Client: An arginine juts from a helix in the middle of the site on my target, a bacterial winged helix-turn-helix transcriptional regulator. My binder is an antibody Fv.

Target sequence: MESVFEIIAEPNRRAILSLLVSSQQSVGEIERHLGMPQPTVSKHLRVLREAGFVESTVDAQRRLYRLKPEPLQEIDAWLAPFRRFWSVHLDALERHLDRMEQAAPAAVKKKTGRSTRRGR

Starting design: VH: QVQLQQSGPRLVRPSQTLSLTCAISGDSVSNRYHLWSWIRQSPSRGLEWLGRTNAYDSGGDDYAVSVKSRITVNPDTSRNQFTLQLNSVTPEDTALYYCARLDYIPDGLTGIFGYWGQGTLVTVSS VL: QSALTQPASVSGSPGQSITISCTGTSSIIEYSAEISWYQQHPDKAPKVLLYEVSERPSGVSSRFSGSKSGNTASLTISGLQAEDQADYHCSSETPSDGIVFGGGTKLTVL

Backbone model:
Amino acid sequence: MESVFEIIAEPNRRAILSLLVSSQQSVGEIERHLGMPQPTVSKHLRVLREAGFVESTVDAQRRLYRLKPEPLQEIDAWLAPFRRFWSVHLDALERHLDRMEQAAPAAVKKKTGRSTRRGR
Amino acid sequence: QVQLQQSGPRLVRPSQTLSLTCAISGDSVSNRYHLWSWIRQSPSRGLEWLGRTNAYDSGGDDYAVSVKSRITVNPDTSRNQFTLQLNSVTPEDTALYYCARLDYIPDGLTGIFGYWGQGTLVTVSS
Amino acid sequence: QSALTQPASVSGSPGQSITISCTGTSSIIEYSAEISWYQQHPDKAPKVLLYEVSERPSGVSSRFSGSKSGNTASLTISGLQAEDQADYHCSSETPSDGIVFGGGTKLTVL
């Protein structure tokens, strides 16, 4: 079984998944929204279903596809340490910028006001 | 109404290329909702799907793995037909060859072979 | 060898019910809703009996029914008739290997 990353490496599968975030859709609706002909939609939905990304239900004689959360949760968990890494770098940059503002003494103080730019 | 009419040789020598043609009436080979396929049948392997024209994206499933290195299926829009070319044939390629249209089920993930040609028995021998 | 395994032959008497099995892997049968059955009389092209496991096209008798359990799909023919004597083929579509057919089952009506 392919990894969740191999499944989402395909741009057409990512487009289908993005469309399904907001609502469940039929094959015909996916085709119409993405401009993707039915054979192509059907191929990618088979891959997505086998990998556990989507499931179908029958509603009023229509087969609708919706997201399943488990593979997306796996991707989210993989991203968590990278989000912490990024947060550390943003915090360091914020502290650096704060030091620059504190290190701008008398020579710069002459224009810290914001009084007149609100002309309108 | 849709009809598929096959033509091509019935005897091909080993190492040569098998070429078959399927002429379409009542539909277009360029219809983006139908896939045009070749299927063969032999006593030893039963029905065997070989390949198809044009999936809209050309992913890795247009040709069966067993023949992928030797097969080409080409549409011809000017004549409204499609062809099979199978290179480097051996006696194991002796079979009854069918062309067929894959009809996608509305809102379905697959189709059915609803229309078939009349079949062409091809013998590969010296 | 086909990825879909069917018995080579089955037989039944008129009026009986018979079942033909089609066994494959999880990716081809259990997780796939795209299982079809074809009937083929001698010297004729196959004809669709069932699609999507159990759906009948217009014109196919309700005597033909389909089901799936685990890695096995089944075709059931009830009220067996002489004209049911034919070869029967299952098929499925896979994500990576295109369309596969079973080896076929010859039904003899006794």

How do the two meet?

Consultant: Every structure and effect here is a prediction, and none rests on a binding measurement. Numbering is sequential along each chain, with H: for the heavy chain, L: for the light chain and no prefix for the target. Your arginine, Arg46, forms a salt bridge with L:Glu93, while Arg49 pairs with L:Glu34. CDR-H3 lies across Gln38, Pro39, Ser42 and Leu45, and the other heavy-chain loops reach Pro37.

Client: What does L:A33N do? That CDR-L1 alanine only brushes Arg49.

Consultant: It ranks about level with the start, which remains the working design. The asparagine grazes Arg63 instead, so neither side chain seems to engage the target enough to matter.

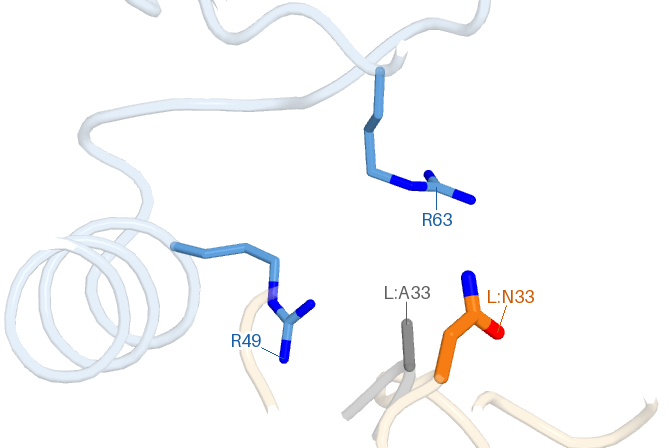
L:A33N near Arg49 and Arg63, with the old side chain gray, the new one orange and target residues blue. The close-ups each come from a single predicted structure, whose polar contacts are dashed; a bond that most other predictions lack is treated as absent in the text.

Client: In CDR-L3, L:Pro95 rests against Val47 and Glu50. How about L:P95Y?

Consultant: The ranking hardly moves, and proline stays. Tyrosine covers the same residues and adds a backbone hydrogen bond to Glu50, apparently without net benefit.

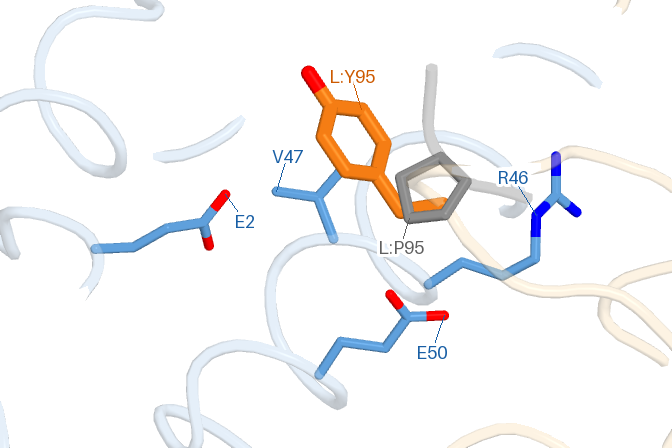
L:P95Y with Glu2, Arg46, Val47 and Glu50.

Client: And H:D61E, where the CDR-H2 aspartate just reaches Lys43?

Consultant: It scores on a par with the working design and is set aside. The glutamate finds no lasting partner, which suggests a peripheral position. Elsewhere, H:Arg32 trades its contact with Pro37 for a salt bridge to Glu31.

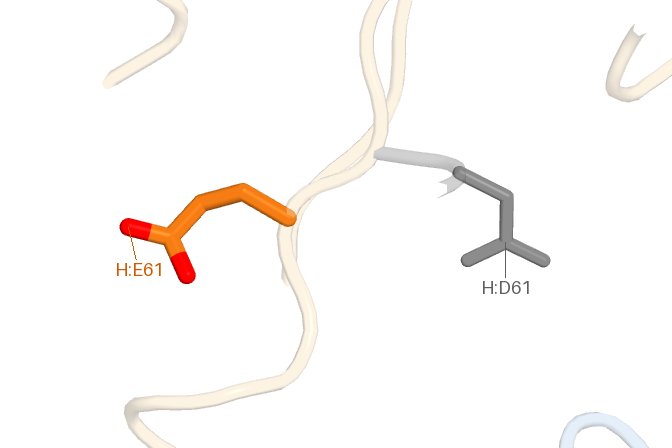
H:D61E, with the old binder overlaid on the new pose and no target residue close enough to draw.

Client: H:Tyr33 in CDR-H1 hydrogen-bonds to Glu31. What happens with H:Y33N?

Consultant: This substitution is predicted to boost binding, and it enters the working design. Asparagine only skims Glu31 and Pro39, but neighbouring H:Arg32 gains a hydrogen bond to the Gly35 backbone. Removing the bulky ring may let CDR-H1 settle against that target loop.

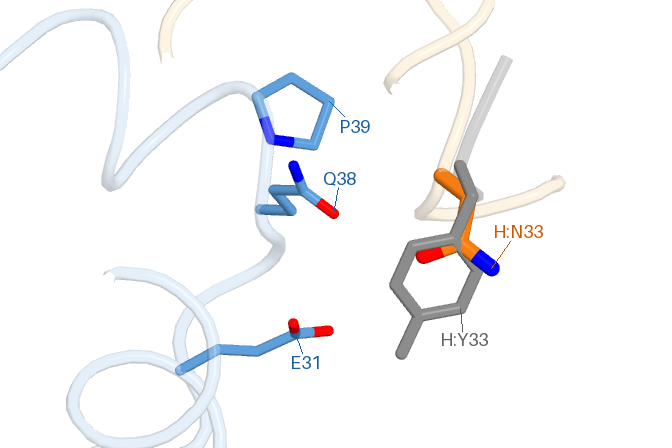
H:Y33N beside Glu31, Gln38 and Pro39.

Client: What about H:Y104F together with L:P95V? The CDR-H3 tyrosine lies against Gln38, Pro39 and Ser42, and the proline now meets Arg46, Val47 and Glu50.

Consultant: The pair ranks better, and both are carried forward. Each new residue keeps its predecessor's partners, and valine adds a backbone hydrogen bond to Glu50. L:Glu34 gains a salt bridge to Arg46, while H:Leu109 stops leaning on that arginine. The tyrosine hydroxyl looks dispensable, but neither substitution can take the credit alone.

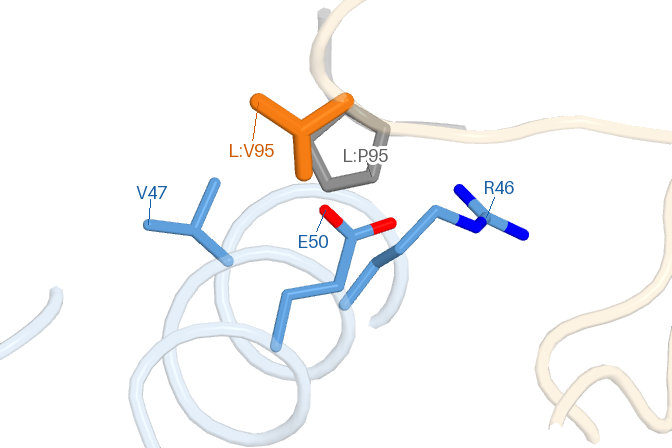
L:P95V with Arg46, Val47 and Glu50.

Client: So L:Glu34 in CDR-L1 now lies against Arg46 and forms salt bridges with it and Arg49. How does L:E34Q fare?

Consultant: It is predicted to bind worse, so glutamate stays. Glutamine makes only glancing contact with the arginines, and L:Val95 loses its bond to Glu50. The two side chains are similar in size, which points to the negative charge as what matters.

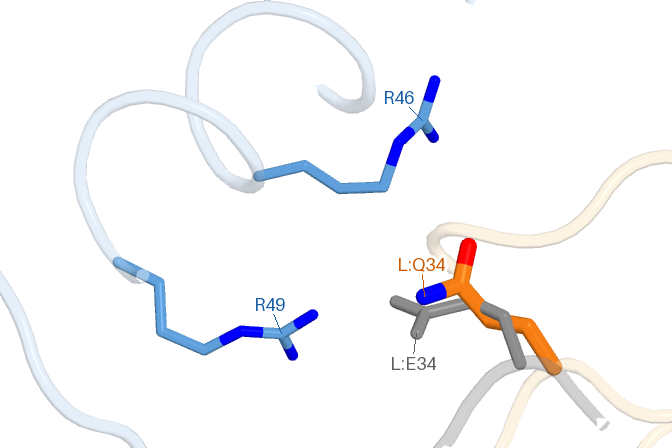
L:E34Q facing Arg46 and Arg49.

Client: L:Thr94 in CDR-L3 sits at the fringe of Arg46 and Glu50. What of L:T94S?

Consultant: Predicted binding is essentially unchanged, and threonine is kept. Serine is just as loosely engaged, so the methyl group probably does little. L:Glu93 gains a backbone hydrogen bond to Arg46, while H:Asp107 loses its bond to Ser26.

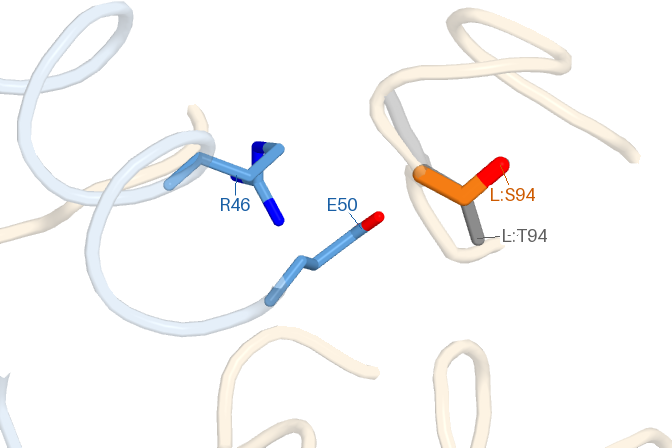
L:T94S near Arg46 and Glu50.

Client: Take H:R32Q with H:D107Q. The arginine bonds to the Gly35 backbone and rests on Pro37, and the CDR-H3 aspartate hydrogen-bonds to Ser26 and the Gly28 backbone.

Consultant: That design scores below the working design and is dropped. H:Gln32 keeps only Pro37, which H:Tyr56 loses, and H:Gln107 merely brushes Ser26, Val27, Gln38 and Arg63. A short carboxylate suits the exposed backbone amides at the start of a helix, so losing it may hurt, though either substitution could be responsible.

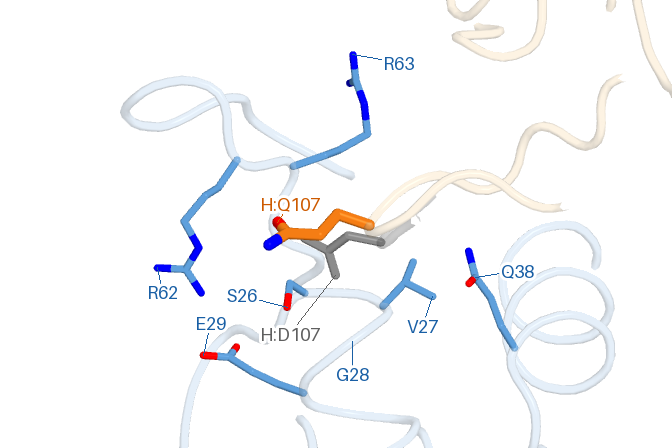
H:D107Q among Ser26, Val27, Gly28, Gln38 and Arg63.

Client: Back at L:Glu34, the partner of Arg46 and Arg49, what does L:E34R do?

Consultant: It is predicted to diminish binding sharply and is not kept. The new arginine has no stable contact, L:Val95 loses its hold on Val47 and its bond to Glu50, and H:Asp107 releases Ser26. Repulsion from the target's arginines would explain why reversing the charge costs more than neutralizing it.

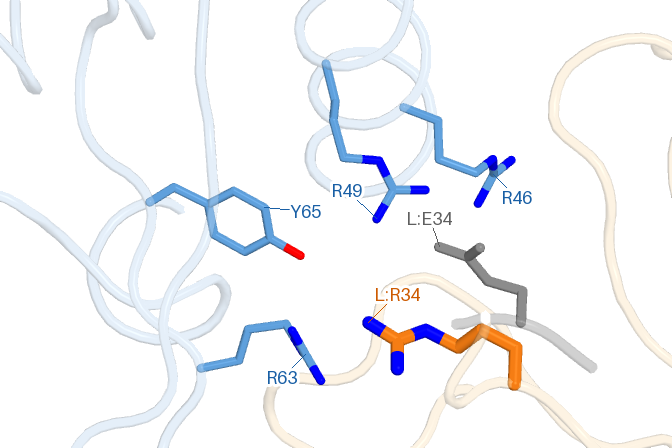
L:E34R with Arg46, Arg49, Arg63 and Tyr65.

Client: H:Phe104 covers Gln38, Pro39 and Ser42. How does H:F104G compare?

Consultant: It ranks far worse, so phenylalanine remains. The complex cannot be modelled with confidence, leaving no new contacts to interpret. Tyrosine and phenylalanine both fit here, so glycine probably removes needed packing surface, and it may also loosen the loop.

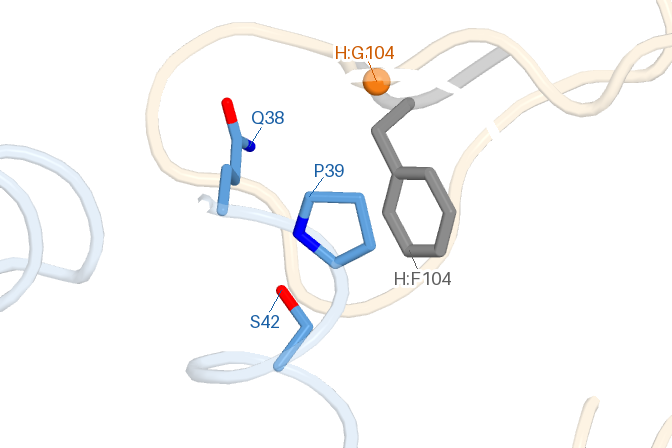
H:F104G with Gln38, Pro39 and Ser42.

Client: What about H:R32G plus H:D107I? Again, the arginine meets Gly35 and Pro37, and the aspartate meets Ser26 and Gly28.

Consultant: This design scores far below the working design, and neither substitution is retained. Glycine only grazes Pro37 and Pro39, and isoleucine does likewise at Gln61 and Arg63. H:Gly108 loses its backbone bond to Ser42, while H:Asp57 bonds to Asn12 and His44 but sits near the like-charged Glu10. Neither replacement can make side-chain hydrogen bonds, which may let the heavy chain shift, but their effects cannot be separated.

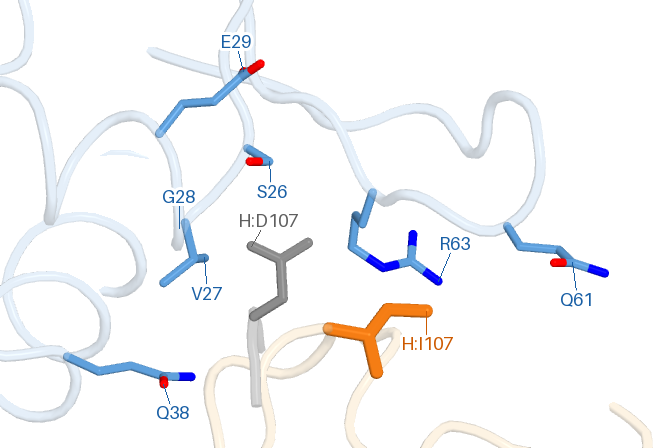
H:D107I among Ser26, Gly28, Gln61 and Arg63.

Client: H:Leu109 in CDR-H3 nestles against Ser42, Leu45 and Tyr65, with a backbone hydrogen bond to Arg46. What follows from H:L109K?

Consultant: The design is predicted to bind worse, so leucine stays. Lysine makes faint contacts with Val27, Gln61, Arg62 and Arg63, and CDR-H3 loses hydrogen bonds to Gly28, Gln38 and Ser42. New light-chain contacts with Arg49 and Arg63 do not compensate. A positive charge likely sits badly on a nonpolar patch bordered by arginines.

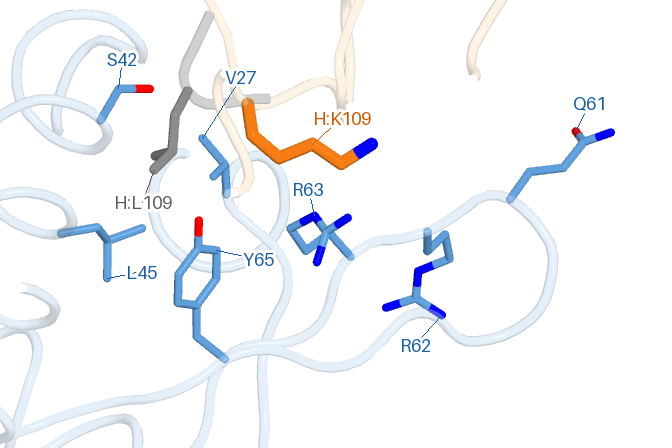
H:L109K with Val27, Ser42, Leu45, Arg63 and Tyr65.

Client: L:Glu93 in CDR-L3 lies along Arg46 and forms a salt bridge with it. And L:E93D?

Consultant: The two rank about equally, and glutamate is retained. Aspartate preserves both interactions and adds a backbone bond to Arg46, while other contacts around that arginine are exchanged and H:Asp107 loses Ser26. Either length of acidic side chain seems to serve.

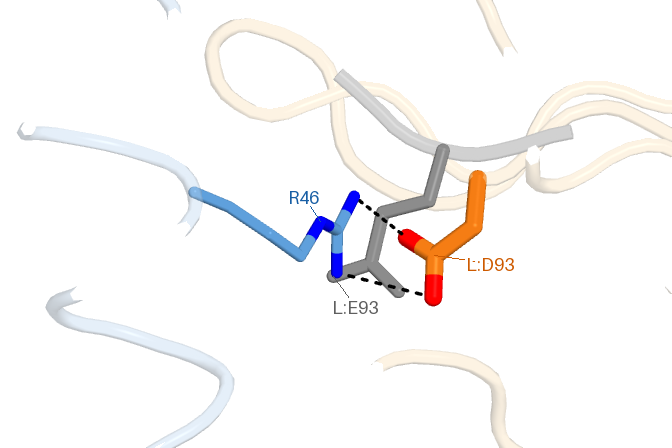
L:E93D beside Arg46.

Client: How does H:R32K do alongside L:E34Q? The old residues engage Gly35 and Pro37, and Arg46 and Arg49, respectively.

Consultant: Together they rank far worse, and the working design stands. Lysine keeps Pro37 but not the Gly35 bond, glutamine has no persistent contact, and L:Val95 loses its bond to Glu50. The drop exceeds that for L:E34Q alone, suggesting that lysine is an imperfect stand-in for arginine, at least in this pairing.

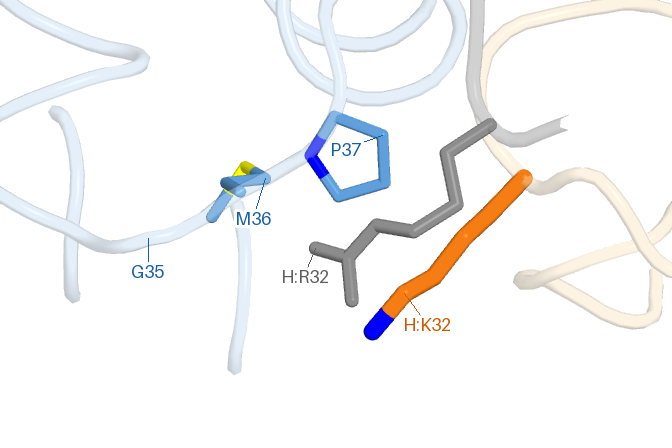
H:R32K near Gly35, Met36 and Pro37.

Client: What does H:L109I do, given that the leucine contacts Ser42, Leu45 and Tyr65 and has a backbone bond to Arg46?

Consultant: It scores above the working design and takes its place. Isoleucine still rests on Ser42 and Leu45, though not Tyr65, and keeps the Arg46 bond. It also makes a backbone bond to Ser42 as H:Gly108 loses its own, and L:Glu52 gains a salt bridge to Arg63. Set beside lysine, this suggests a preference for nonpolar side chains, with branching near the backbone perhaps seating the loop better.

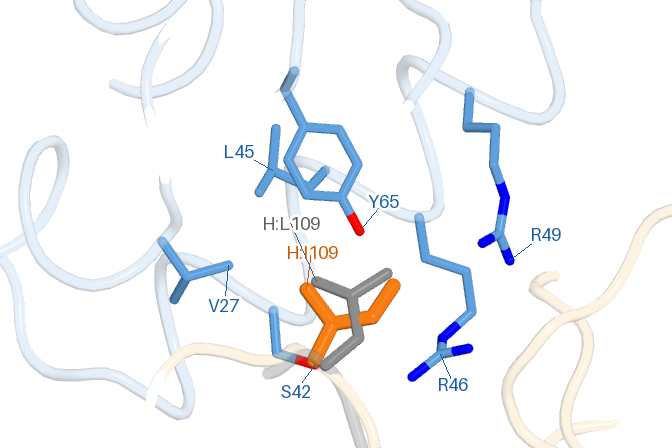
H:L109I with Ser42, Leu45, Arg46 and Tyr65.

Client: Which design is best overall?

Consultant: The one carrying H:Y33N, H:Y104F, H:L109I and L:P95V. It ranks far better than the start, and its interface is modelled with confidence.

Its sequence: VH: QVQLQQSGPRLVRPSQTLSLTCAISGDSVSNRNHLWSWIRQSPSRGLEWLGRTNAYDSGGDDYAVSVKSRITVNPDTSRNQFTLQLNSVTPEDTALYYCARLDFIPDGITGIFGYWGQGTLVTVSS VL: QSALTQPASVSGSPGQSITISCTGTSSIIEYSAEISWYQQHPDKAPKVLLYEVSERPSGVSSRFSGSKSGNTASLTISGLQAEDQADYHCSSETVSDGIVFGGGTKLTVL

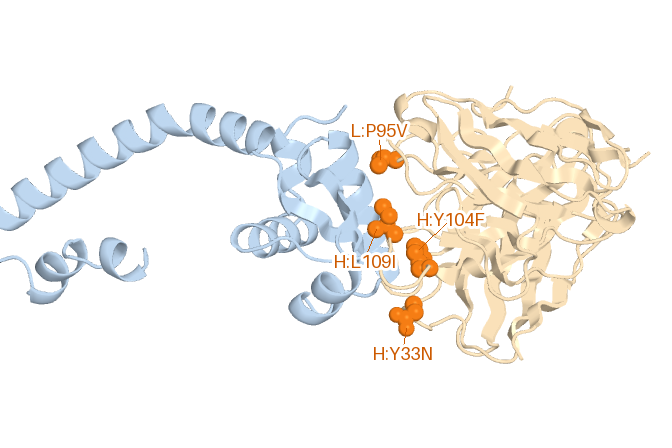
The whole final complex, with the target pale blue, the binder pale orange and side chains that differ from the start as orange spheres.

Client: What does this target want from a binder?

Consultant: The predictions favor acidic side chains facing its arginines: L:Glu34 at Arg46 and Arg49, glutamate or aspartate at L:93 for Arg46, and, judging from contacts alone, L:Glu52 at Arg63. In CDR-H3 they favor an aromatic ring at H:104 over Gln38, Pro39 and Ser42, and a nonpolar residue, preferably isoleucine, at H:109 against Leu45.

H:Arg32 and H:Asp107 appear worth keeping for their hydrogen bonds to the target backbone, although that evidence comes from paired substitutions. Asparagine is favored over tyrosine at H:33. L:95 accommodates several side chains against Val47 and Glu50, and the modest changes at L:33, L:94 and H:61 make little difference.

For predicted binding, avoid neutralizing or reversing the charge at L:34, stripping away the side chain at H:104, putting a positive charge at H:109, or replacing H:Arg32 and H:Asp107 together.